Antibody Fv design against a Streptomyces TetR family regulator

The binder covers a largely helical surface of a TetR family transcriptional regulator from Streptomyces. That surface includes an arginine-rich stretch near the N terminus and two later helices, joined by a loop, that carry both charged and nonpolar side chains. All complexes described here are models, and every binding outcome is a prediction drawn from them, not a measurement.

Target sequence: MSPQTGFRETQRRRTRRALLDAALSEMTERSLGSLGLREVTRAAGVAPTAFYRHFRGMDELGTVLVEEALASLDDTVRDVLATTGDAGRRGDAVVQLVAELVRSRPAHVRFLVRERHGGVPAVREAIAGQLDRLAEETAVALGADPVSAGWDAADVTMLSRLLVDHMFMTASAFLAASLRGEDWSAATRTARAQLRLIHLGRAHWPG

Starting Fv: VH: QVQLVQSGAEVKKPGASVKVSCKASGYIYANDDINWVRQAPGQGLEWMGLIKFDDGSTNYAQKLQGRVTMTTDTSTSTAYMELRSLRSDDTAVYYCARLNFIGLFKYWGQGTLVTVSS VL: DIQMTQSPSSLSASVGDRVTITCKASQNIEERLGWYQQKPGKAPKRLIYSAEFLLSGVPSRFSGSGSGTEFTLTISNLQPEDFATYYCQQYEEPPLTFGQGTKLEIK

The two are predicted to dock like this:
């Protein structure tokens, strides 16, 4: 690749990154649906026409942010679910994983929490798709656990969805604690206790 | 599955430069970093710097500022590390590595031995 | 830059022993510390993240603890495959820095 071609590609990627960062920054207290293209381009320091070289509209920009927010999460979740030790230690590890996600990508997580049930259909669907994939990975791990031996497929699916929803709720609780100026110790204790309660119930399911 | 495959060993004279390649296969996320870590014979691991695939931005170890350049070619999913004005104490195995989102190096290249001798 | 100091630099032990390796950060890194194992001629392999959580494929005889500035890696019931060099690494902030390593040798 010639130096001129490499320079233009690098500059194009930097412009795309600037647009994504500007949108995240503008959404600190706003939804995606309330944010206009011109606000994003102004904050990124680029012309409005530059936006269309990268995104067809704000909906597509939003779906790229969903992908970024959850990038590598399925691979990392698989690593954590495969850890040795008992279910209690695995639950604690999952809560720590959620904490690390919120620490490393707070603006993205805030965006996900707000937009999961927000007014932009393409973004809602992108979030749901990513959470469905995570639930599928979780269901595989649950199916391999002797505690769930003999569970029918519908119950394994129900539990995997519950655990994914728990992760999402825990992320939201960490963000809420930060907004109140609180550390995460209480939210962490609650999330871990909830997983212990679920684990105790698993041992006796279906009843 | 992610794999990182590096270019082969190099022998260089003091004052020369070396450019090591690191080809990534498997899925690459837009916000991924390629990090470079080197290890001199019998010594520990030394972080050299990183480059982001998404915009080509770099962060170099202060000790190496001015001598190192990291680049990417996104069409081939390849990262490059060039070290200039080589000295004998630059003799090392050079690794490329990718972080997971937690901040740990999960994926490592096989290493490239660079020997600097007169 | 955050400096990571490991001790001891080398350690001799027998199969079945219990060993402890320590890592000290020059400033508070909370729990953002990982542990790696490296065998000769190979790239490092992750063992532990967030000071205490084992990664996949790591035997339960490995354990980690600590927060703030002081951290430990403990290996119980040493096995022949555990004789390697061990590194800590902080990921609080760039530059991502490693401890200087602890070589664990068979007695």
């Amino acid at each position: 690749m010639s130096p001129q071609t490499g320079f233009r590609e690098t500059q194009r990627r930097r412009t795309r990154r600037a647009l994504l960062d500007a949108a995240l920054s503008e959404m600190t207290e706003r939804s995606l649906g309330s944010l206009g293209l011109r606000e994003v381009t102004r904050a990124a320091g680029v012309a409005p026409t530059a936006f269309y070289r990268h995104f067809r509209g704000m909906d597509e920009l939003g779906t790229v942010l969903v992908e970024e927010a959850l990038a590598s999460l399925d691979d990392t979740v698989r690593d954590v679910l495969a850890t040795t030790g008992d279910a209690g230690r695995r639950g604690d590890a999952v809560v720590q994983l959620v904490a690390e996600l919120v620490r490393s990508r707070p603006a993205h997580v805030r965006f996900l929490v707000r937009e999961r049930h927000g007014g932009v259909p393409a973004v809602r669907e992108a979030i749901a798709g990513q959470l469905d994939r995570l639930a599928e990975e979780t269901a595989v791990a649950l199916g391999a656990d002797p505690v769930s031996a003999g569970w029918d497929a519908a119950d394994v699916t129900m539990l995997s969805r519950l655990l994914v929803d728990h992760m999402f709720m825990t992320a939201s609780a960490f963000l809420a604690a930060s907004l109140r100026g609180e550390d995460w110790s209480a939210a962490t204790r609650t999330a871990r206790a909830q997983l212990r309660l679920i684990h105790l119930g698993r041992a006796h399911w279906p009843g | 599955q992610v794999q990182l495959v590096q270019s082969g060993a190099e022998v260089k004279k003091p004052g020369a430069s070396v450019k090591v390649s690191c080809k990534a296969s498997g899925y690459i996320y837009a916000n991924d970093d390629i990090n470079w870590v080197r290890q001199a014979p019998g010594q520990g691991l030394e972080w050299m710097g990183l480059i982001k695939f998404d915009d080509g931005s770099t962060n170099y170890a202060q000790k190496l500022q001015g001598r190192v350049t990291m680049t990417t070619d996104t069409s081939t999913s390849t990262a490059y590390m060039e070290l200039r004005s080589l000295r004998s104490d630059d003799t090392a195995v050079y690794y490329c590595a990718r972080l997971n989102f937690i901040g740990l190096f999960k994926y490592w290249g096989q290493g490239t031995l660079v020997t600097v001798s007169s | 830059d955050i400096q990571m100091t490991q001790s001891p630099s080398s350690l001799s032990a027998s199969v079945g022993d219990r060993v402890t390796i320590t890592c000290k950060a020059s400033q508070n890194i909370e729990e953002r510390l990982g542990w790696y194992q490296q065998k000769p001629g190979k790239a490092p392999k992750r063992l532990i993240y967030s000071a205490e959580f084992l990664l996949s494929g790591v035997p339960s005889r490995f354990s980690g603890s600590g927060s703030g500035t002081e951290f430990t890696l403990t290996i119980s019931n040493l096995q022949p495959e555990d004789f390697a060099t061990y590194y800590c690494q902080q990921y609080e902030e760039p530059p991502l820095t490693f401890g200087q390593g602890t070589k664990l040798e068979i007695k």

HC and LC mark the binder's heavy and light chains, and residues with neither label belong to the target. Numbering is sequential along each chain and follows no antibody scheme. Each step edits the incumbent, the best design so far, and is compared with it.

Step 1. LC S50D replaces a CDR-L2 serine that lies against Gln96 and hydrogen bonds to it and to Glu100. The substitution is predicted to reduce affinity sharply, and the starting design remains the incumbent. The variant cannot be placed reliably on the target, so its contacts are unknown. A likely cause is repulsion between the new carboxylate and Glu100.

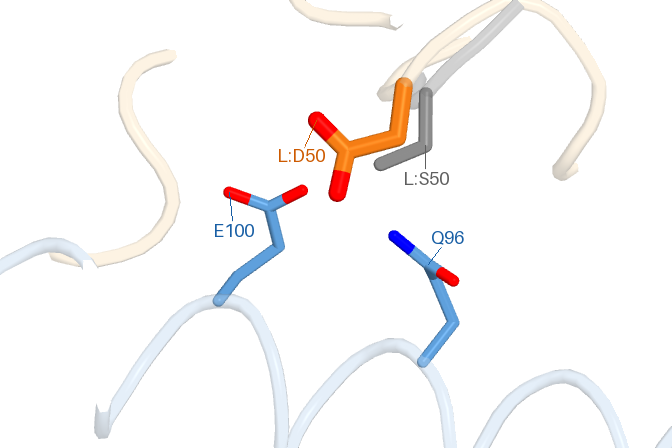
LC S50D overlaid on the incumbent's pose near Gln96 and Glu100, with the old side chain gray, the new one orange and target residues blue. The close-ups each come from a single predicted structure, whose polar contacts are dashed; the text follows the consensus of the predictions, so the two can differ.

Step 2. HC Y27F, HC F101Y and LC S56N come together. HC Tyr27 in CDR-H1 grazes Glu67, and LC Ser56 in CDR-L2 rests on Asp79 and Ala82. HC Phe101 in CDR-H3 nestles among Leu73, Thr76, Leu97, Glu100, Leu101 and Arg105. The models leave this variant far less able to bind, and it is dropped. No dependable binding geometry emerges. A hydroxyl may be hard to accommodate in the leucine-rich patch around HC Phe101, but no edit is tested alone.

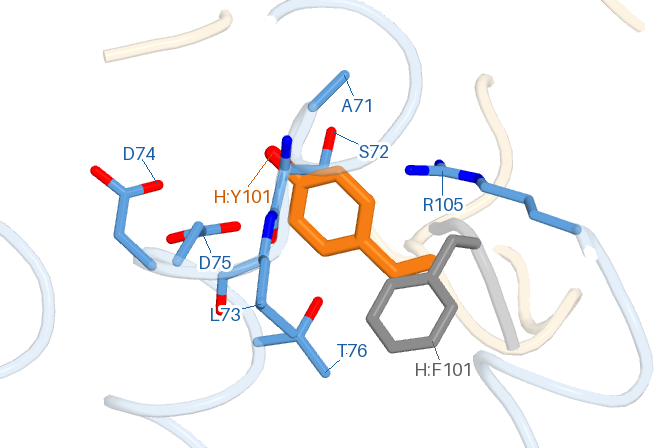
HC F101Y overlaid on the incumbent's pose, with the target's Ala71 through Thr76 and Arg105.

Step 3. The edits are HC N100T in CDR-H3, LC E30D in CDR-L1 and LC Y91W in CDR-L3. HC Asn100 just reaches Thr76, LC Glu30 has no consistent partner, and LC Tyr91 brushes Glu100. Modeling suggests that the binder gains affinity, and all three edits enter the incumbent. LC Trp91 now packs against Glu100, HC Thr100 skims Asp75, Thr76 and Asp79, and LC Asp30 still lacks a partner. Nearby, LC Glu31 settles against Gln96, while LC Ser50 loses its hydrogen bond to that residue and HC Ile102 withdraws from Leu97 and Glu100. The broader indole ring may cover the target better, though the credit belongs to the set.

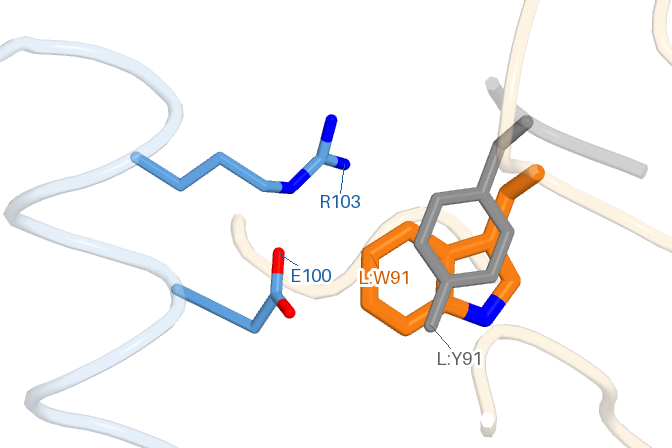
LC Y91W beside Glu100 and Arg103.

Step 4. HC D54T changes a CDR-H2 aspartate that has a backbone hydrogen bond with Arg13. Its computed affinity stays about level with the incumbent's, and the edit is not kept. HC Thr54 makes only glancing contact with Arg13 and Arg17. New hydrogen bonds, from HC Asn31 to the Glu68 backbone and from HC Thr74 to Glu9, may offset the loss.

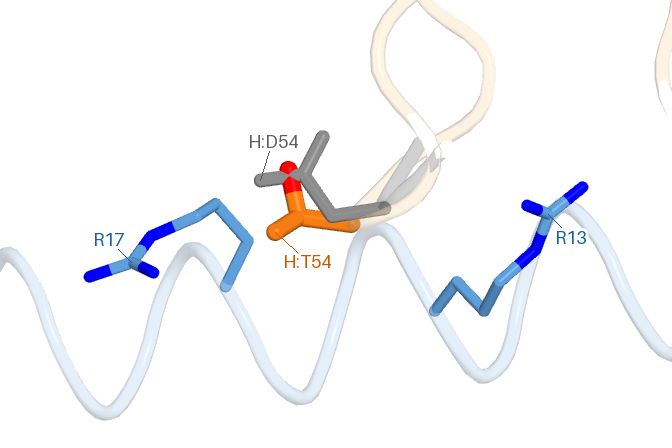
HC D54T beside Arg13 and Arg17.

Step 5. LC S56I replaces a serine that now only brushes Ala82. The substitution greatly reduces predicted affinity and is discarded. LC Ile56 packs against Asp79 and Ala82, but HC Phe101 loses contact with Arg105. The bulkier side chain may shift the way the Fv sits, at a cost that outweighs the added packing.

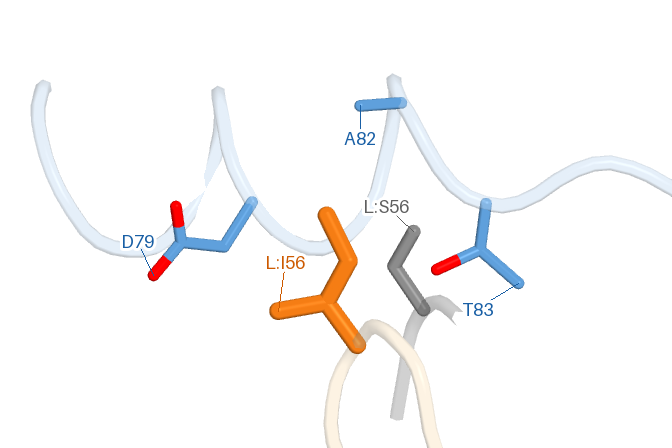
LC S56I with Asp79, Ala82 and Thr83.

Step 6. LC L54F alters a CDR-L2 leucine that packs against Thr84, in the loop between the helices, and hydrogen bonds with it backbone to backbone. The variant is expected to be less able to bind, so the leucine stays. LC Phe54 keeps the backbone bond but not the packing. Also lost are the HC Asp54 bond to Arg13 and the packing of HC Ile102 on Thr76 and LC Glu31 on Gln96. A flat, rigid ring probably fits this loop less well than leucine does.

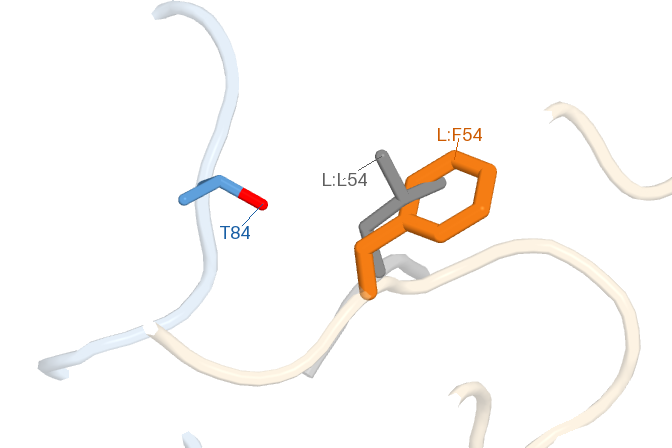
LC L54F next to Thr84.

Step 7. This step combines HC K106G, LC R32E and LC L55Y. HC Lys106 in CDR-H3 forms salt bridges with Asp75 and Asp79. LC Arg32 in CDR-L1 pairs with Glu100 while lying against the like-charged Arg103, and LC Leu55 in CDR-L2 lightly touches Asp79 and Thr84. In the models the binder loses a great deal of affinity, and the incumbent stands. The variant's position on the target is too uncertain to describe. Removing positive charges that face acidic residues is a plausible cause, although the edits cannot be separated.

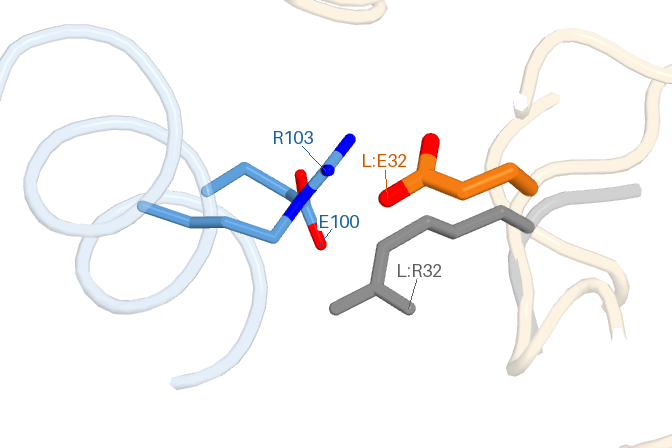
LC R32E overlaid on the incumbent's pose between Glu100 and Arg103.

Step 8. LC R32K edits that same arginine, between Glu100 and Arg103, on its own. Predicted affinity sinks far below the incumbent's, and the arginine is retained. LC Lys32 remains near the positive charge of Arg103 but neither packs against it nor bridges to Glu100, and LC Glu31 slips off Gln96. Charge alone appears insufficient here: arginine's longer reach and flat guanidinium group probably let it engage both neighbors.

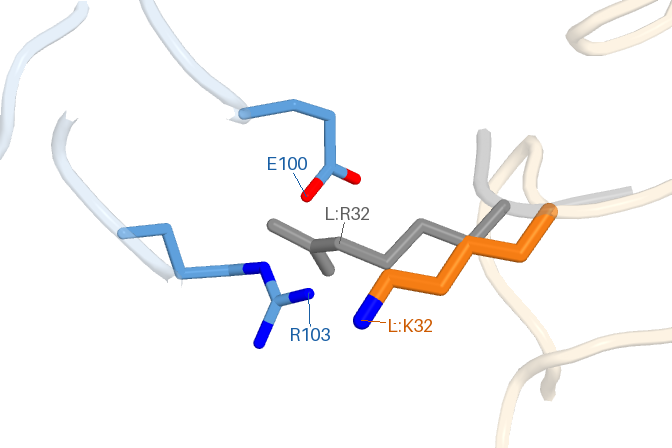
LC R32K with Glu100 and Arg103.

Step 9. HC F53I and HC G56L, both in CDR-H2, accompany LC E31S. HC Phe53 has a backbone hydrogen bond with Arg13, and HC Gly56 grazes Arg14. LC Glu31 packs against and hydrogen bonds to Gln96, close to the like-charged Glu100. Together the substitutions are roughly neutral for predicted affinity, and none is kept. HC Ile53 preserves the backbone bond, and HC Leu56 adds packing against Thr10 and Arg13. LC Ser31 only brushes Gln96, while HC Tyr29 leaves Ser72 and LC Trp91 leaves Glu100. The gains and losses may simply cancel.

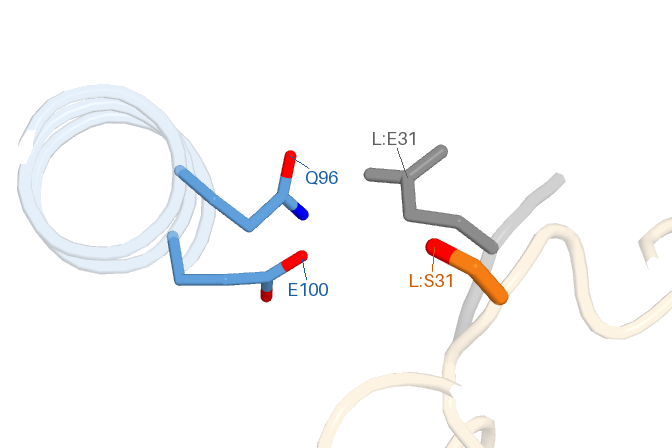
LC E31S near Gln96 and Glu100.

Step 10. HC D32Y replaces a CDR-H1 aspartate in marginal contact with Ser72. The variant is predicted to be better able to bind and becomes the incumbent. HC Tyr32 has no persistent contact with the target, but HC Tyr29 gains packing against Glu67, and LC Phe53 against Thr83 and Arg89. The effect is presumably indirect, perhaps from reshaping the loop or removing a negative charge near an acidic helix. The contacts do not settle it.

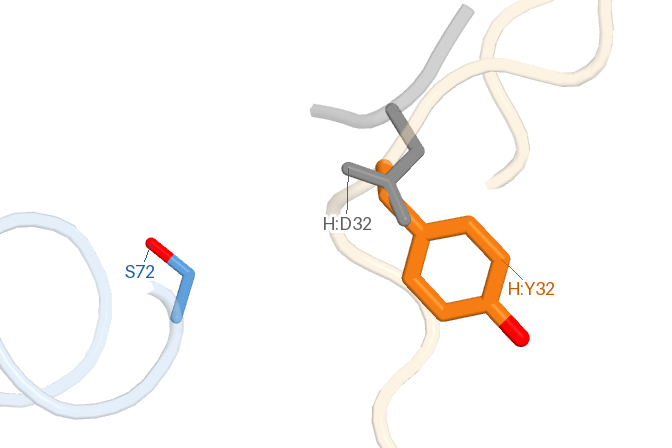
HC D32Y near Ser72.

Step 11. HC Y29H and HC N31M in CDR-H1 are joined by HC F53Y. HC Tyr29 lies on Glu67 and Ala71, HC Asn31 just reaches Ser72, and HC Phe53 has its backbone bond with Arg13. Modeling suggests that the binder retains about the same affinity, and the incumbent is unchanged. HC His29 packs against Ala71 and Ser72, and HC Met31 against Glu68 and Ser72. HC Tyr53 keeps the backbone bond, and HC Asp55 gains one with Arg14. This part of the interface seems to accept more than one arrangement.

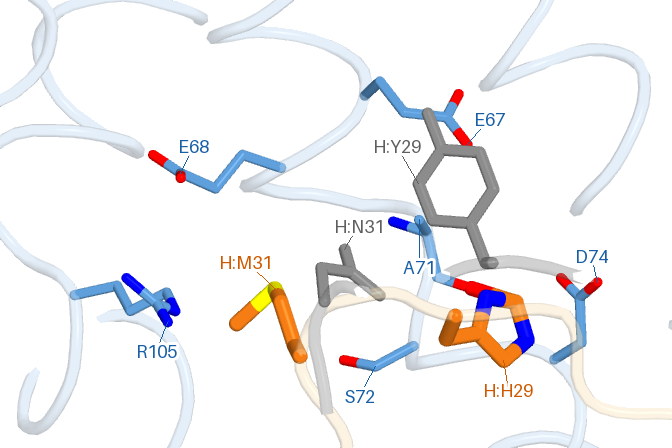
HC Y29H and HC N31M with Glu67, Glu68, Ala71, Ser72, Asp74 and Arg105.

Step 12. HC Y107K replaces a CDR-H3 tyrosine that rests on Asp75 and hydrogen bonds to it. The variant's modeled affinity falls well below the incumbent's, and the edit is set aside. Despite its opposite charge, HC Lys107 forms no lasting contact with Asp75 or any other target residue. HC Phe101 loses packing on Arg105, HC Lys106 on Asp79 and LC Glu31 on Gln96. New contacts from LC Arg32, LC Tyr49 and LC Ser50 do not compensate. The ring probably positions the hydroxyl and supports CDR-H3 in a way that flexible lysine cannot.

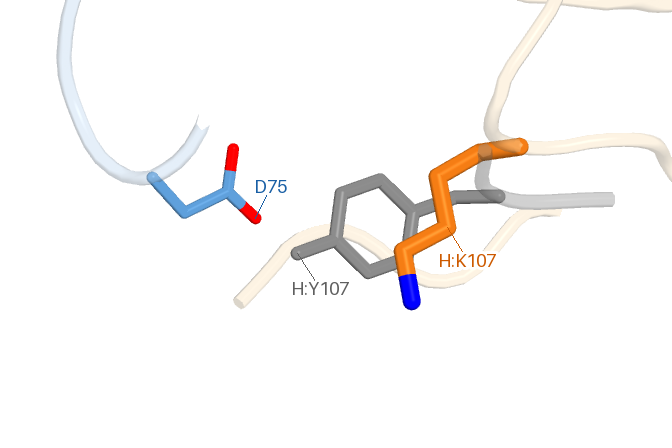
HC Y107K beside Asp75.

Step 13. HC T100S removes a methyl group from a residue that skims Asp75 and Thr76. The substitution is about neutral for computed affinity, so the threonine stays. HC Ser100 makes no regular contact, while HC Ile28 picks up packing against Ala71 and Arg133 and a backbone hydrogen bond with Asp74. The threonine's light contacts apparently contribute little or are readily replaced.

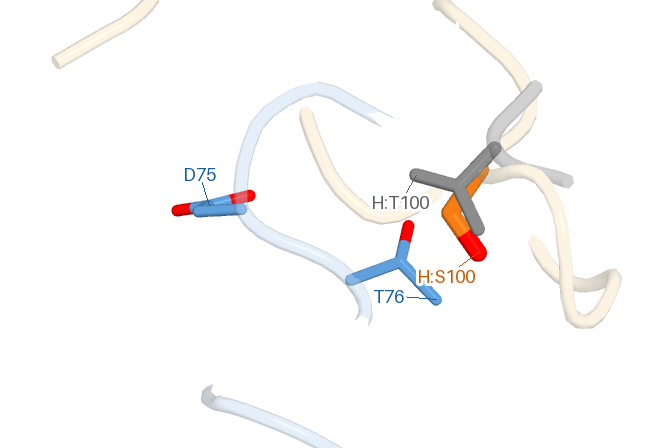
HC T100S near Asp75 and Thr76.

Step 14. LC S56V replaces the serine, which at this point packs against Ala82. The variant is expected to be about as able to bind as the incumbent and is not adopted. LC Val56 makes the same contact. Valine may fit where the larger isoleucine of step 5 does not, though the two are tested on different incumbents.

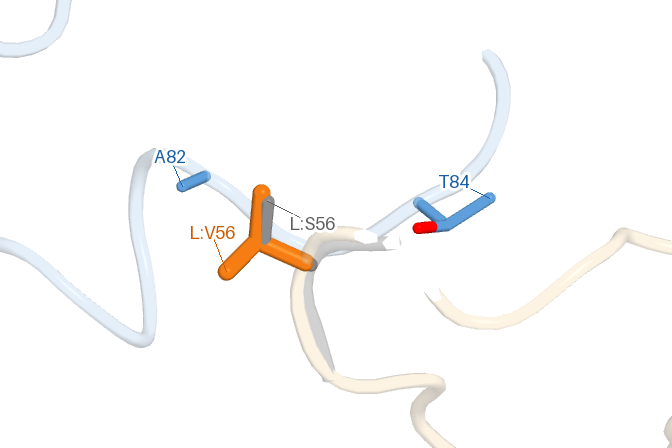
LC S56V with Ala82 and Thr84.

The best design overall is the incumbent from step 10, carrying HC D32Y, HC N100T, LC E30D and LC Y91W. It is predicted to bind far better than the starting Fv, and its interface is modeled with confidence.

Final Fv: VH: QVQLVQSGAEVKKPGASVKVSCKASGYIYANYDINWVRQAPGQGLEWMGLIKFDDGSTNYAQKLQGRVTMTTDTSTSTAYMELRSLRSDDTAVYYCARLTFIGLFKYWGQGTLVTVSS VL: DIQMTQSPSSLSASVGDRVTITCKASQNIDERLGWYQQKPGKAPKRLIYSAEFLLSGVPSRFSGSGSGTEFTLTISNLQPEDFATYYCQQWEEPPLTFGQGTKLEIK

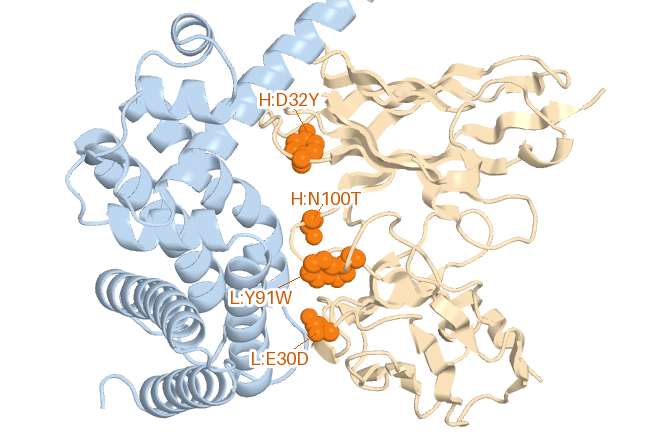
The whole final complex, with the target pale blue, the binder pale orange and the side chains that differ from the start as orange spheres.

Against this target, the predictions favor a CDR-H3 that sets HC Phe101 into the patch around Leu73, Leu97 and Leu101, pairs HC Lys106 with Asp75 and Asp79, and offers HC Tyr107 to Asp75. Only the tyrosine is tested singly. Glu100 is best served by LC Arg32, with a small uncharged residue at LC 50 and possibly a broad ring at LC 91. In the final model, LC Asp30 and LC Glu31 form salt bridges with Arg103, LC Arg46 with Asp79 and LC Glu52 with Arg89. LC Phe53 covers the surface around Ala93, and LC Leu54 fits against Thr84.

The models also prefer tyrosine to aspartate at HC 32. They tolerate the changes tried at HC 29, 31, 53, 54 and 56, and either serine or threonine at HC 100. They disfavor aspartate at LC 50, lysine at LC 32 or HC 107, phenylalanine at LC 54 and isoleucine at LC 56, where serine or valine suffices.